# An antibody Fv against an HTH LytTR-type domain-containing protein from Vagococcus

A tyrosine on a loop of the target sits at the middle of this binding site, ringed by residues from both antibody chains. The target is an HTH LytTR-type domain-containing protein from Vagococcus, and the sequence here may be just one domain of it.

Target sequence: MNTYVKVNNHISNATIHFLKNHLYITSHQGYFKGQTISLKCQDIYYVTSTSVFGGKQICFSYENTYYTLYTQGLGMADYFERHLGL

Starting Fv: VH: EVQLQQSGPGLVKPSQTLSLTCAISGDSVSSKGYHWNWIRQSPSRGLEWLGRTYYRISWTNDYAVSVKSRITINPDTSKNQFSLQLNSVTPEDTAVYYCARLTAFRSDSYHRILMDVWGQGTMVTVSS VL: QAVVTQPASVSGSPGQSITISCTGTSSDVGLTYLISWYQQHPGKAPKLIIYEVSKRPSGISYRFSGSKSGNTASLTISGLQAEDEANYYCSSLNKETSFGGGTKVTVL

In silico complex, binder last:
Amino acid sequence: MNTYVKVNNHISNATIHFLKNHLYITSHQGYFKGQTISLKCQDIYYVTSTSVFGGKQICFSYENTYYTLYTQGLGMADYFERHLGL
Amino acid sequence: EVQLQQSGPGLVKPSQTLSLTCAISGDSVSSKGYHWNWIRQSPSRGLEWLGRTYYRISWTNDYAVSVKSRITINPDTSKNQFSLQLNSVTPEDTAVYYCARLTAFRSDSYHRILMDVWGQGTMVTVSS
Amino acid sequence: QAVVTQPASVSGSPGQSITISCTGTSSDVGLTYLISWYQQHPGKAPKLIIYEVSKRPSGISYRFSGSKSGNTASLTISGLQAEDEANYYCSSLNKETSFGGGTKVTVL
């Protein structure tokens, strides 16, 4: 599933998927191009979901790094919220 | 509306286990988006976060490194409370102990992360 | 380990403004918005006065404001009043919540 992700003030288009209690983020451009980040879902903290025009922003921290998942439409937001326990 | 009521003994002998309980009214200990924390305060060490328990995907516990080998924090959904157990106490564990709720959810178009609800505190003295 | 540093004391006269600093690393202060400030009067639990750097909970006076520049967060109390005499703690809400050592505010 593709969307924009912000990682400590760096925004990129990325592929996001959940597999066996892990969140995988693969950036397609920018500073982290071609890199896959693996996050254990249980170790993600301060998870929030905020409604914005046209979707939701899902914010969290992992190992001192701040993440924002930008969403379009309720289907993508529901997918992220279910897997993050929101 | 949410209130935290602390209970537990105020005097504990060295080497014993300190046990405190925080009862929750106006919300559920298993509510998503709330973290249930224990913090202590002494004149010499100031405010010191000890740990938390919360439910998101499953029950999660996080403990401060300084006490990780001696601490347990447990939720009790049937009584709607959460507890602190600190093993092998010494006089250096003498402090006022607080429970506190951290909120990590949204109620409008804006997220909020804040520790806004605190218990009144329990003075625990560790002495022979 | 203590991640954020505050001055031990600050004083001011009624009606003046004072500022309390909270300094840490980039990961504990500079890059995060999860900075909180608490007021504590003797014998009472800490009271949240600022969260997420600059936000006031409902019921907190406009005289309290927060800001951040680089690795330093600041609490400003304007129009200083006798009731503002208390201890003030900054906090960084990382995986482990960290508190500063506290600042005693004296109203002269």

All structures and binding effects described here are model predictions, not experimental findings. Binder residues carry H: for the heavy chain or L: for the light chain, and target residues carry no prefix. Numbering runs sequentially along each chain, following no antibody scheme.

The tyrosine is Y46. At the start, H:H35, H:L102, H:I113, L:L34 and L:L93 pack around it, while H:R52 and the backbone of L:N94 hydrogen-bond to it. CDR-H2 meets the helical residues C41 and L84, and CDR-H3 reaches the strand bearing T48 and T50.

## The loops around Y46

Round 1 makes H:H35F and H:L102F, replacing two side chains that rest against Y46. Introduced into the binder, the pair gives a predicted affinity that is compromised, so the starting design stays. The variant cannot be placed reliably on the target. Two phenyl rings may crowd the tyrosine, but there are no contacts to confirm this.

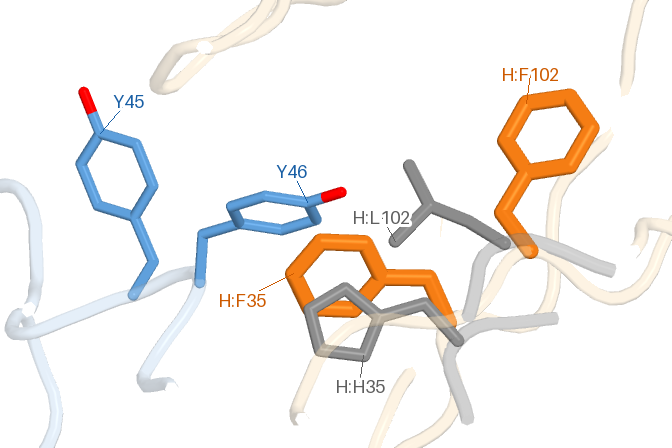
H:H35F and H:L102F beside Y45 and Y46, with old side chains in gray, new ones in orange and target residues in blue. The close-ups each come from a single predicted structure, whose polar contacts are dashed; a bond that most other predictions lack is treated as absent in the text.

Round 2 combines H:A104L with L:N94R. The alanine only grazes Y46, V47 and T48, while the asparagine hydrogen-bonds to N64 and, through its backbone, to Y46. Modelling suggests essentially unchanged binding, and neither substitution is kept. The leucine packs against Y46 and T48, and the arginine keeps the backbone bond but merely leans on N64. H:R106 also loses contacts with S49 and T50, so gains and losses may cancel.

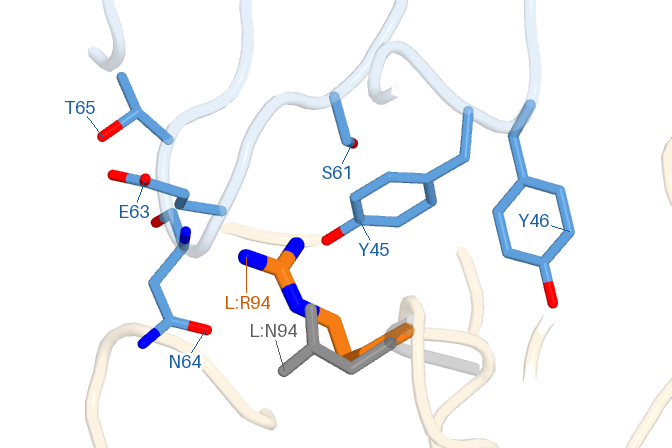
L:N94R near Y45, Y46 and N64.

Round 3 makes H:I57L, where the isoleucine lies against C41 and L84, and H:A104H, at the same lightly engaged alanine. The binder ends up binding better in the prediction, and both substitutions are carried forward. H:L57 meets G85 and forms a backbone-to-backbone hydrogen bond with it, while H:H104 packs against Y46. H:R106 trades its earlier contacts for hydrogen bonds to T50 and S61 and packing on C59. Both loops seem better seated, though neither substitution can take the credit alone.

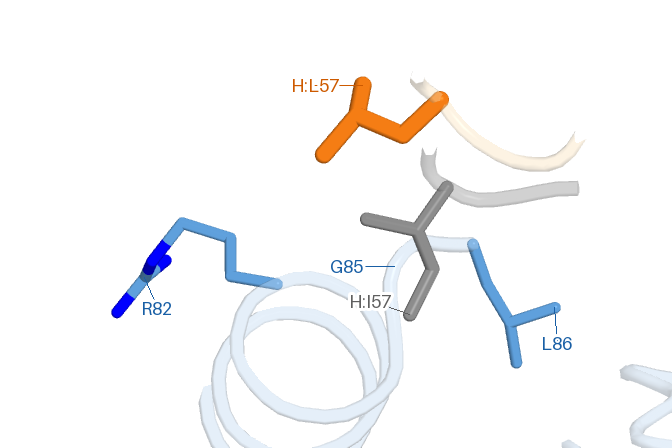
H:I57L near R82, G85 and L86, with the old binder laid onto the new pose.

Round 4 pairs H:L102I with L:T97Q. The leucine packs against Y46, which the threonine hardly reaches. Placed in the best design so far, the pair shifts predicted binding unfavorably and is dropped. Neither new residue holds a steady contact, and the binder moves, gaining contacts elsewhere while H:R106 lets go of T50, C59 and S61. Isoleucine branches closer to the backbone than leucine and may fit poorly beside Y46, although the glutamine could also be responsible.

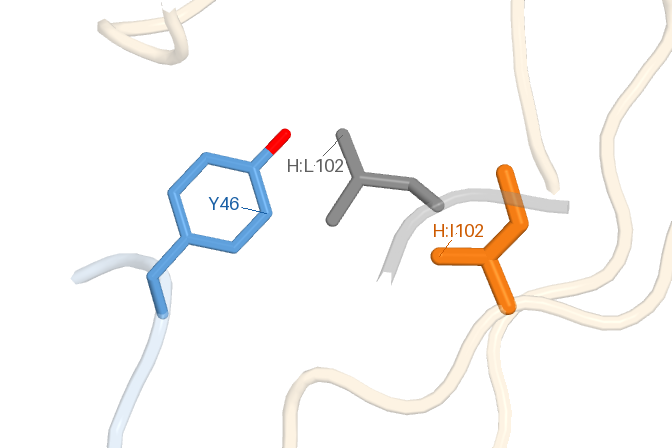
H:L102I beside Y46.

## The light-chain edge

Round 5 makes L:L93F alone, at a leucine that by now only brushes Y46. With this substitution, the prediction is that the binder may well bind more avidly, and it is kept. The phenylalanine also just brushes Y46. H:H104 gains contact with V47, while H:S107 leaves T50 and L:L34 leaves Y46. The ring may act by adjusting neighboring loops, but the contacts do not clearly explain the gain.

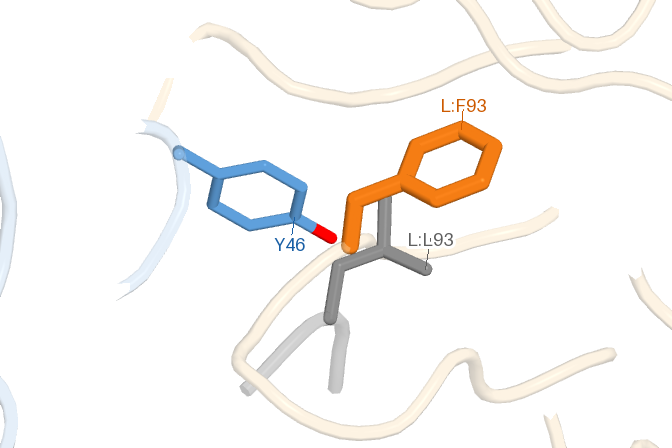
L:L93F beside Y46.

Round 6 changes that lightly touching phenylalanine with L:F93I and adds L:Y33G, at a tyrosine with no stable target contact. The variant is predicted to bind better and becomes the best design so far. L:I93 packs against Y46, L:G33 stays off the target, and H:H111 gains contact with Y66. Isoleucine may fit the central tyrosine more closely, or removing a bulky ring may give CDR-H3 room. This round cannot separate the two.

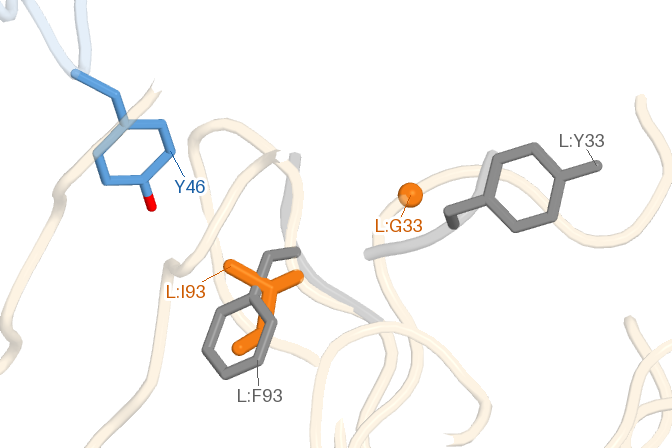
L:Y33G and L:F93I with Y46, the old binder overlaid on the new pose.

Round 7 makes L:T32S, removing a methyl group from a threonine that has no lasting contact with the target. Introduced into the binder, it gives a computed affinity that is roughly conserved, and the threonine stays. The serine forms a backbone hydrogen bond to Y66. Such a bond may add little if it simply replaces one with water.

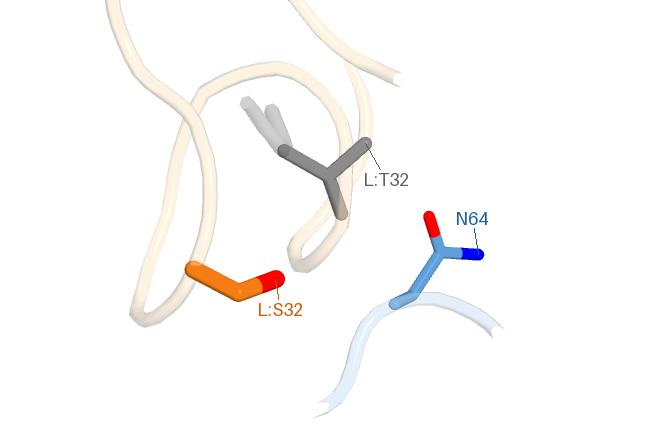
L:T32S near N64, with the old binder laid onto the new pose.

## CDR-H3 and CDR-L3 between Y46 and Y66

Round 8 makes H:H111E, where the histidine lies against Y66. Modelling suggests much poorer binding, so the histidine remains. The glutamate still packs against Y66 and even hydrogen-bonds to it, but H:L102 loses Y46 and H:R106 loses T48. A carboxylate is costly to shield from water and may disturb the loop, outweighing the added bond.

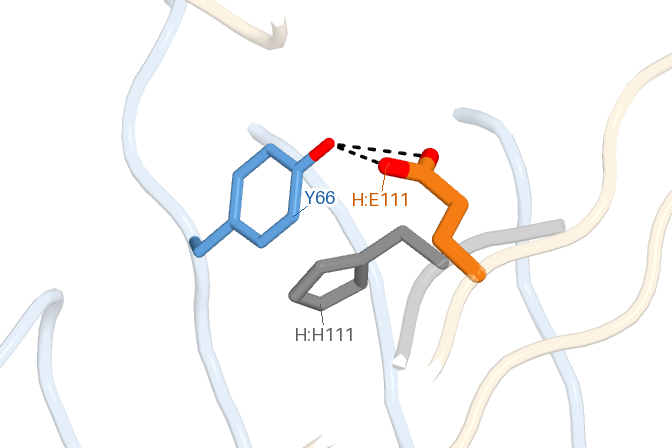
H:H111E beside Y66.

Round 9 makes L:N94G, at an asparagine whose backbone hydrogen-bonds to Y46. The binder ends up binding worse in the model, and the substitution is discarded. The backbone bond survives, L:K95 gains a salt bridge with D43 and H:R56 gains packing on L84, while H:L57 loses C41. These changes do not readily explain the decline. Glycine's flexibility may make the loop harder to hold in its bound shape.

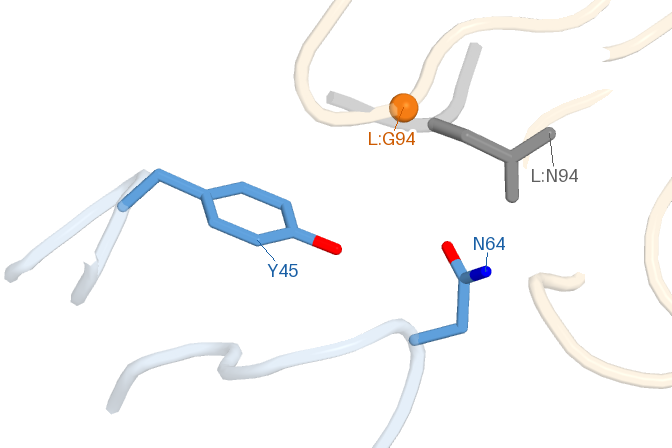
L:N94G near Y45 and N64.

Round 10 makes H:I113S, replacing an isoleucine that presses against Y46. Placed in the best design so far, it shifts predicted binding sharply for the worse and is not kept. The serine finds no steady contact and the pose moves. L:L34 reaches Y46, but H:L102 leaves it, H:K32 leaves L86, and H:H104 loses its hydrogen bond to T48. A small polar side chain probably cannot supply the nonpolar surface that the tyrosine ring rests on.

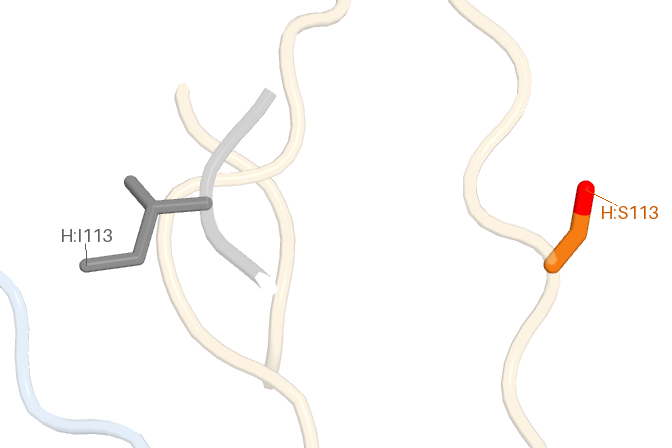
H:I113S with the old binder laid onto the new pose and no target residue near enough to draw.

Round 11 makes H:R106W. The arginine stretches across Y46, T48, C59 and F60, hydrogen-bonds to S61 and the backbone of Y46, and bonds to T50 through its own backbone. With tryptophan, the binder is expected to bind far less avidly, so arginine stays. The indole packs against Y46, F60, S61 and Y66, and the T50 bond persists, but the bonds to Y46 and S61 disappear. The rigid ring system apparently covers the surface without satisfying its polar groups.

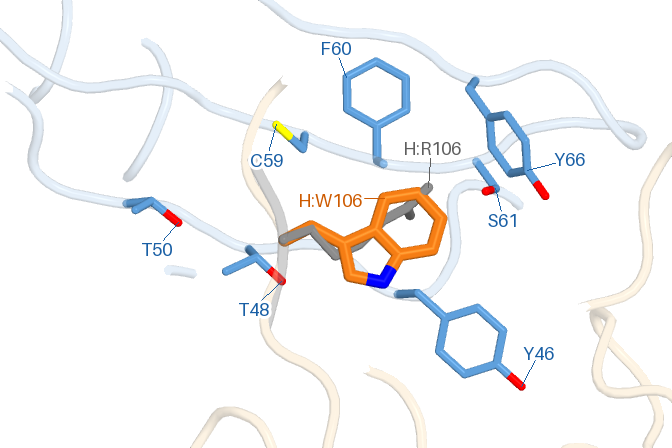
H:R106W among Y46, T48, T50, C59, F60, S61 and Y66.

Round 12 replaces the same far-reaching arginine with H:R106S and repeats L:N94G at the asparagine bonded to Y46. The variant is predicted to bind far worse and is set aside. The serine retains only the backbone bond to T50, and the glycine scarcely meets Y45 and Y46. H:H104 exchanges its T48 hydrogen bond for packing, while H:S107 gains a backbone bond to Y66. Since L:N94G alone costs less, losing the arginine's reach probably adds to the damage.

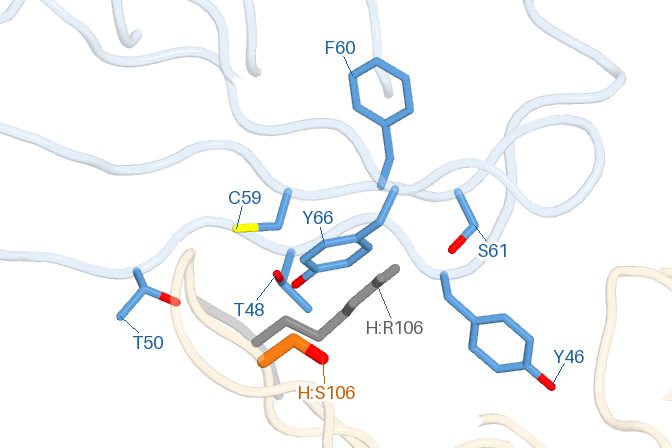
H:R106S among Y46, T48, T50, C59, F60, S61 and Y66.

Round 13 makes H:I113G, removing the side chain that lies against Y46. Introduced into the binder, it gives a predicted affinity that is severely compromised, and isoleucine is retained. The glycine makes no stable contact. H:F105 gains packing on T48, but H:H104 loses its bond there and H:R106 disengages from Y46. Together with the serine result, this suggests that H:I113 both contacts the tyrosine and braces the rest of CDR-H3.

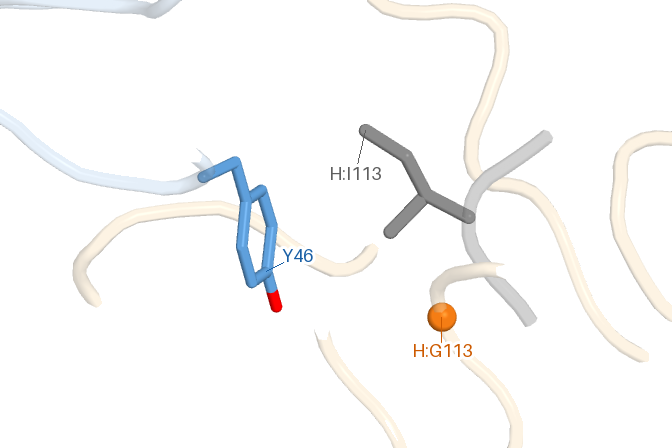
H:I113G beside Y46.

## The heavy chain from the target's C terminus to T48

Round 14 combines H:L57K with H:H104N. The leucine nestles among C41, Q42, L84 and G85, while the histidine packs against Y46 and V47 and hydrogen-bonds to T48. Modelling suggests much poorer binding, and neither is adopted. The lysine only skims G85, and the asparagine keeps just Y46. H:R56 loses C41 and G85 and H:K32 loses L86, though L:K95 gains a salt bridge with D43. A charge probably suits this largely nonpolar patch poorly, but the lysine's share of the loss is unknown.

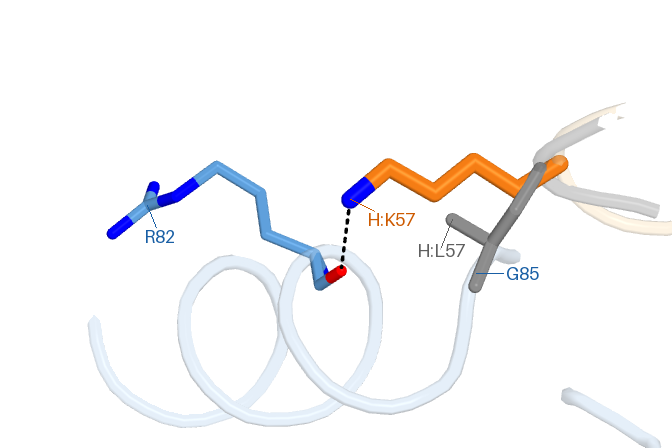
H:L57K near R82 and G85, with the old binder overlaid on the new pose.

Round 15 makes H:K32I, at a lysine resting on L86, and H:F105L, at a phenylalanine in glancing contact with T48. The binder ends up binding far worse in the prediction, and both are dropped. No dependable pose emerges, so contacts cannot explain the result. Either original residue might help shape its loop.

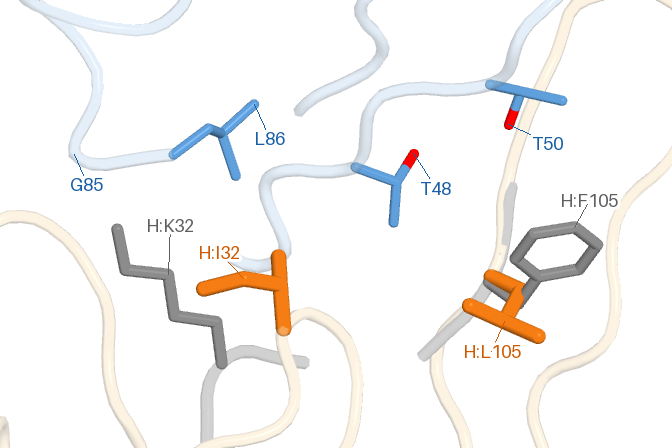
H:K32I and H:F105L with T48, T50, G85 and L86.

Round 16 pairs H:R56K with H:L102I. The arginine hydrogen-bonds to the backbones of C41, I44 and L84 and touches V47 and G85, while the leucine sits against Y46. Placed in the best design so far, the pair shifts computed binding very unfavorably and is rejected. The bound arrangement is too uncertain to read. Lysine's single amino group probably cannot bridge carbonyls as arginine's broad guanidinium does, but H:L102I also appears in the loss of round 4, so the cause is unresolved.

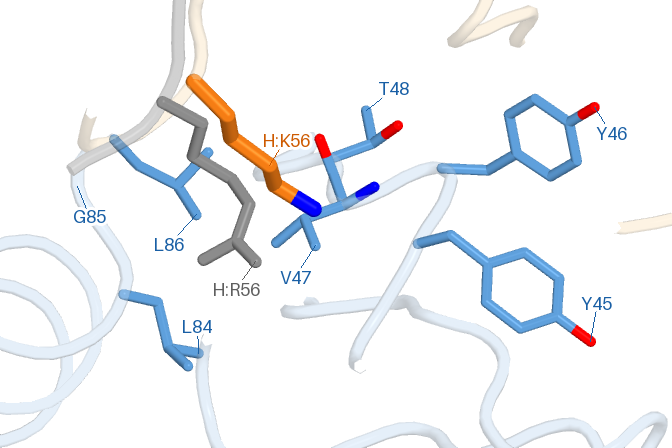
H:R56K near Y46, V47, L84 and G85, with the variant laid onto the earlier design's pose.

Round 17 makes H:H104Y and H:R106Y. The histidine engages Y46, V47 and T48, and the arginine spans from Y46 to the strand bearing C59 and S61. With both tyrosines, the model indicates that the binder may well bind just as before, and the best design so far is unchanged. H:Y104 keeps the packing on Y46 and V47. H:Y106 lies against Y46, C59, F60 and Y66, hydrogen-bonding to S61 and, through its backbone, to T48. Unlike tryptophan or serine, it preserves both broad packing and the S61 bond, which may explain the tolerance. H:Y104 could also compensate, as could new packing by H:R56 on L84 and H:F105 on T48.

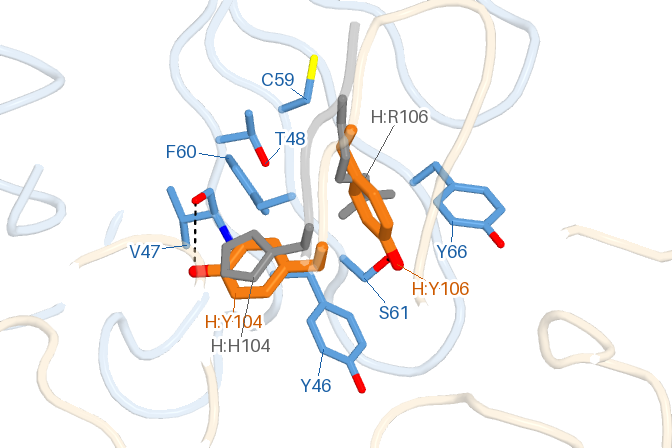
H:H104Y and H:R106Y among Y46, V47, T48, C59, F60, S61 and Y66.

Round 18 makes H:H104N alone, at the histidine that packs against Y46 and V47 and bonds to T48. The variant is predicted to bind far worse, so histidine stays. The asparagine touches Y46 and hydrogen-bonds to the backbone of V47, but gives up the V47 packing and the T48 bond. Tyrosine also lacks that bond and is tolerated in round 17, so the missing ring surface seems the likelier cause. This substitution could by itself account for the loss in round 14.

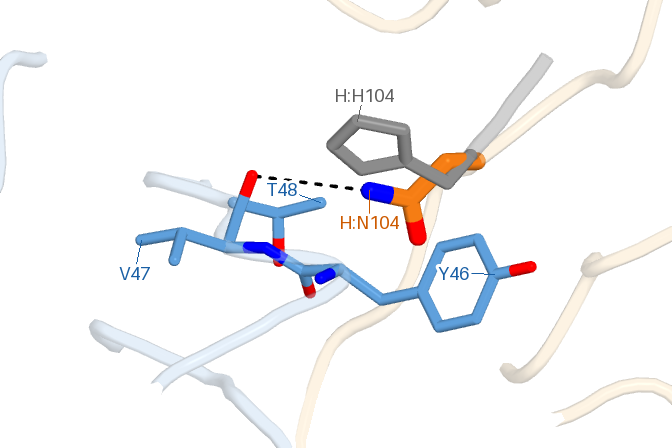
H:H104N beside Y46, V47 and T48.

## The whole interface

The best design overall comes from round 6 and is predicted to bind far better than the start. It carries H:I57L, H:A104H, L:Y33G and L:L93I, the last reached by way of phenylalanine.

Final Fv: VH: EVQLQQSGPGLVKPSQTLSLTCAISGDSVSSKGYHWNWIRQSPSRGLEWLGRTYYRLSWTNDYAVSVKSRITINPDTSKNQFSLQLNSVTPEDTAVYYCARLTHFRSDSYHRILMDVWGQGTMVTVSS VL: QAVVTQPASVSGSPGQSITISCTGTSSDVGLTGLISWYQQHPGKAPKLIIYEVSKRPSGISYRFSGSKSGNTASLTISGLQAEDEANYYCSSINKETSFGGGTKVTVL

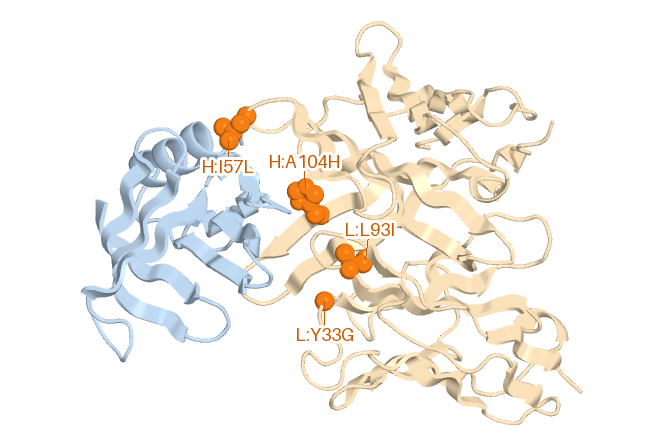
The final complex, with the target in pale blue, the binder in pale orange and side chains that differ from the start as orange spheres.

The predictions favor a binder that surrounds Y46 with close packing from H:H35, H:L102, H:H104, H:I113 and L:I93, supported by hydrogen bonds from H:R52 and the backbone of L:N94. Single substitutions point to a substantial hydrophobic side chain at H:113, a ring at H:104, and histidine over glutamate at H:111 beside Y66. At L:93, phenylalanine is favored over leucine, and isoleucine does better still when accompanied by L:Y33G.

On the neighboring strands, the predictions favor a side chain at H:106 that both packs broadly and hydrogen-bonds to S61, meaning arginine, or tyrosine in company with H:H104Y. Near the helices, the favored design has H:R56 bonding to the target backbone and a nonpolar H:L57, although both positions are changed only in pairs. H:S58 bonds to Q42 and H:D108 engages K6, Q57, T68 and Y70, but neither position is tested.

The predictions argue against shrinking H:113, placing asparagine at H:104, glutamate at H:111, tryptophan or serine at H:106, or glycine at L:94. Every pair that replaces H:L102 also fares worse, as does H:K32I with H:F105L. On this target, they favor preserving the fit around Y46 over adding an isolated hydrogen bond or salt bridge.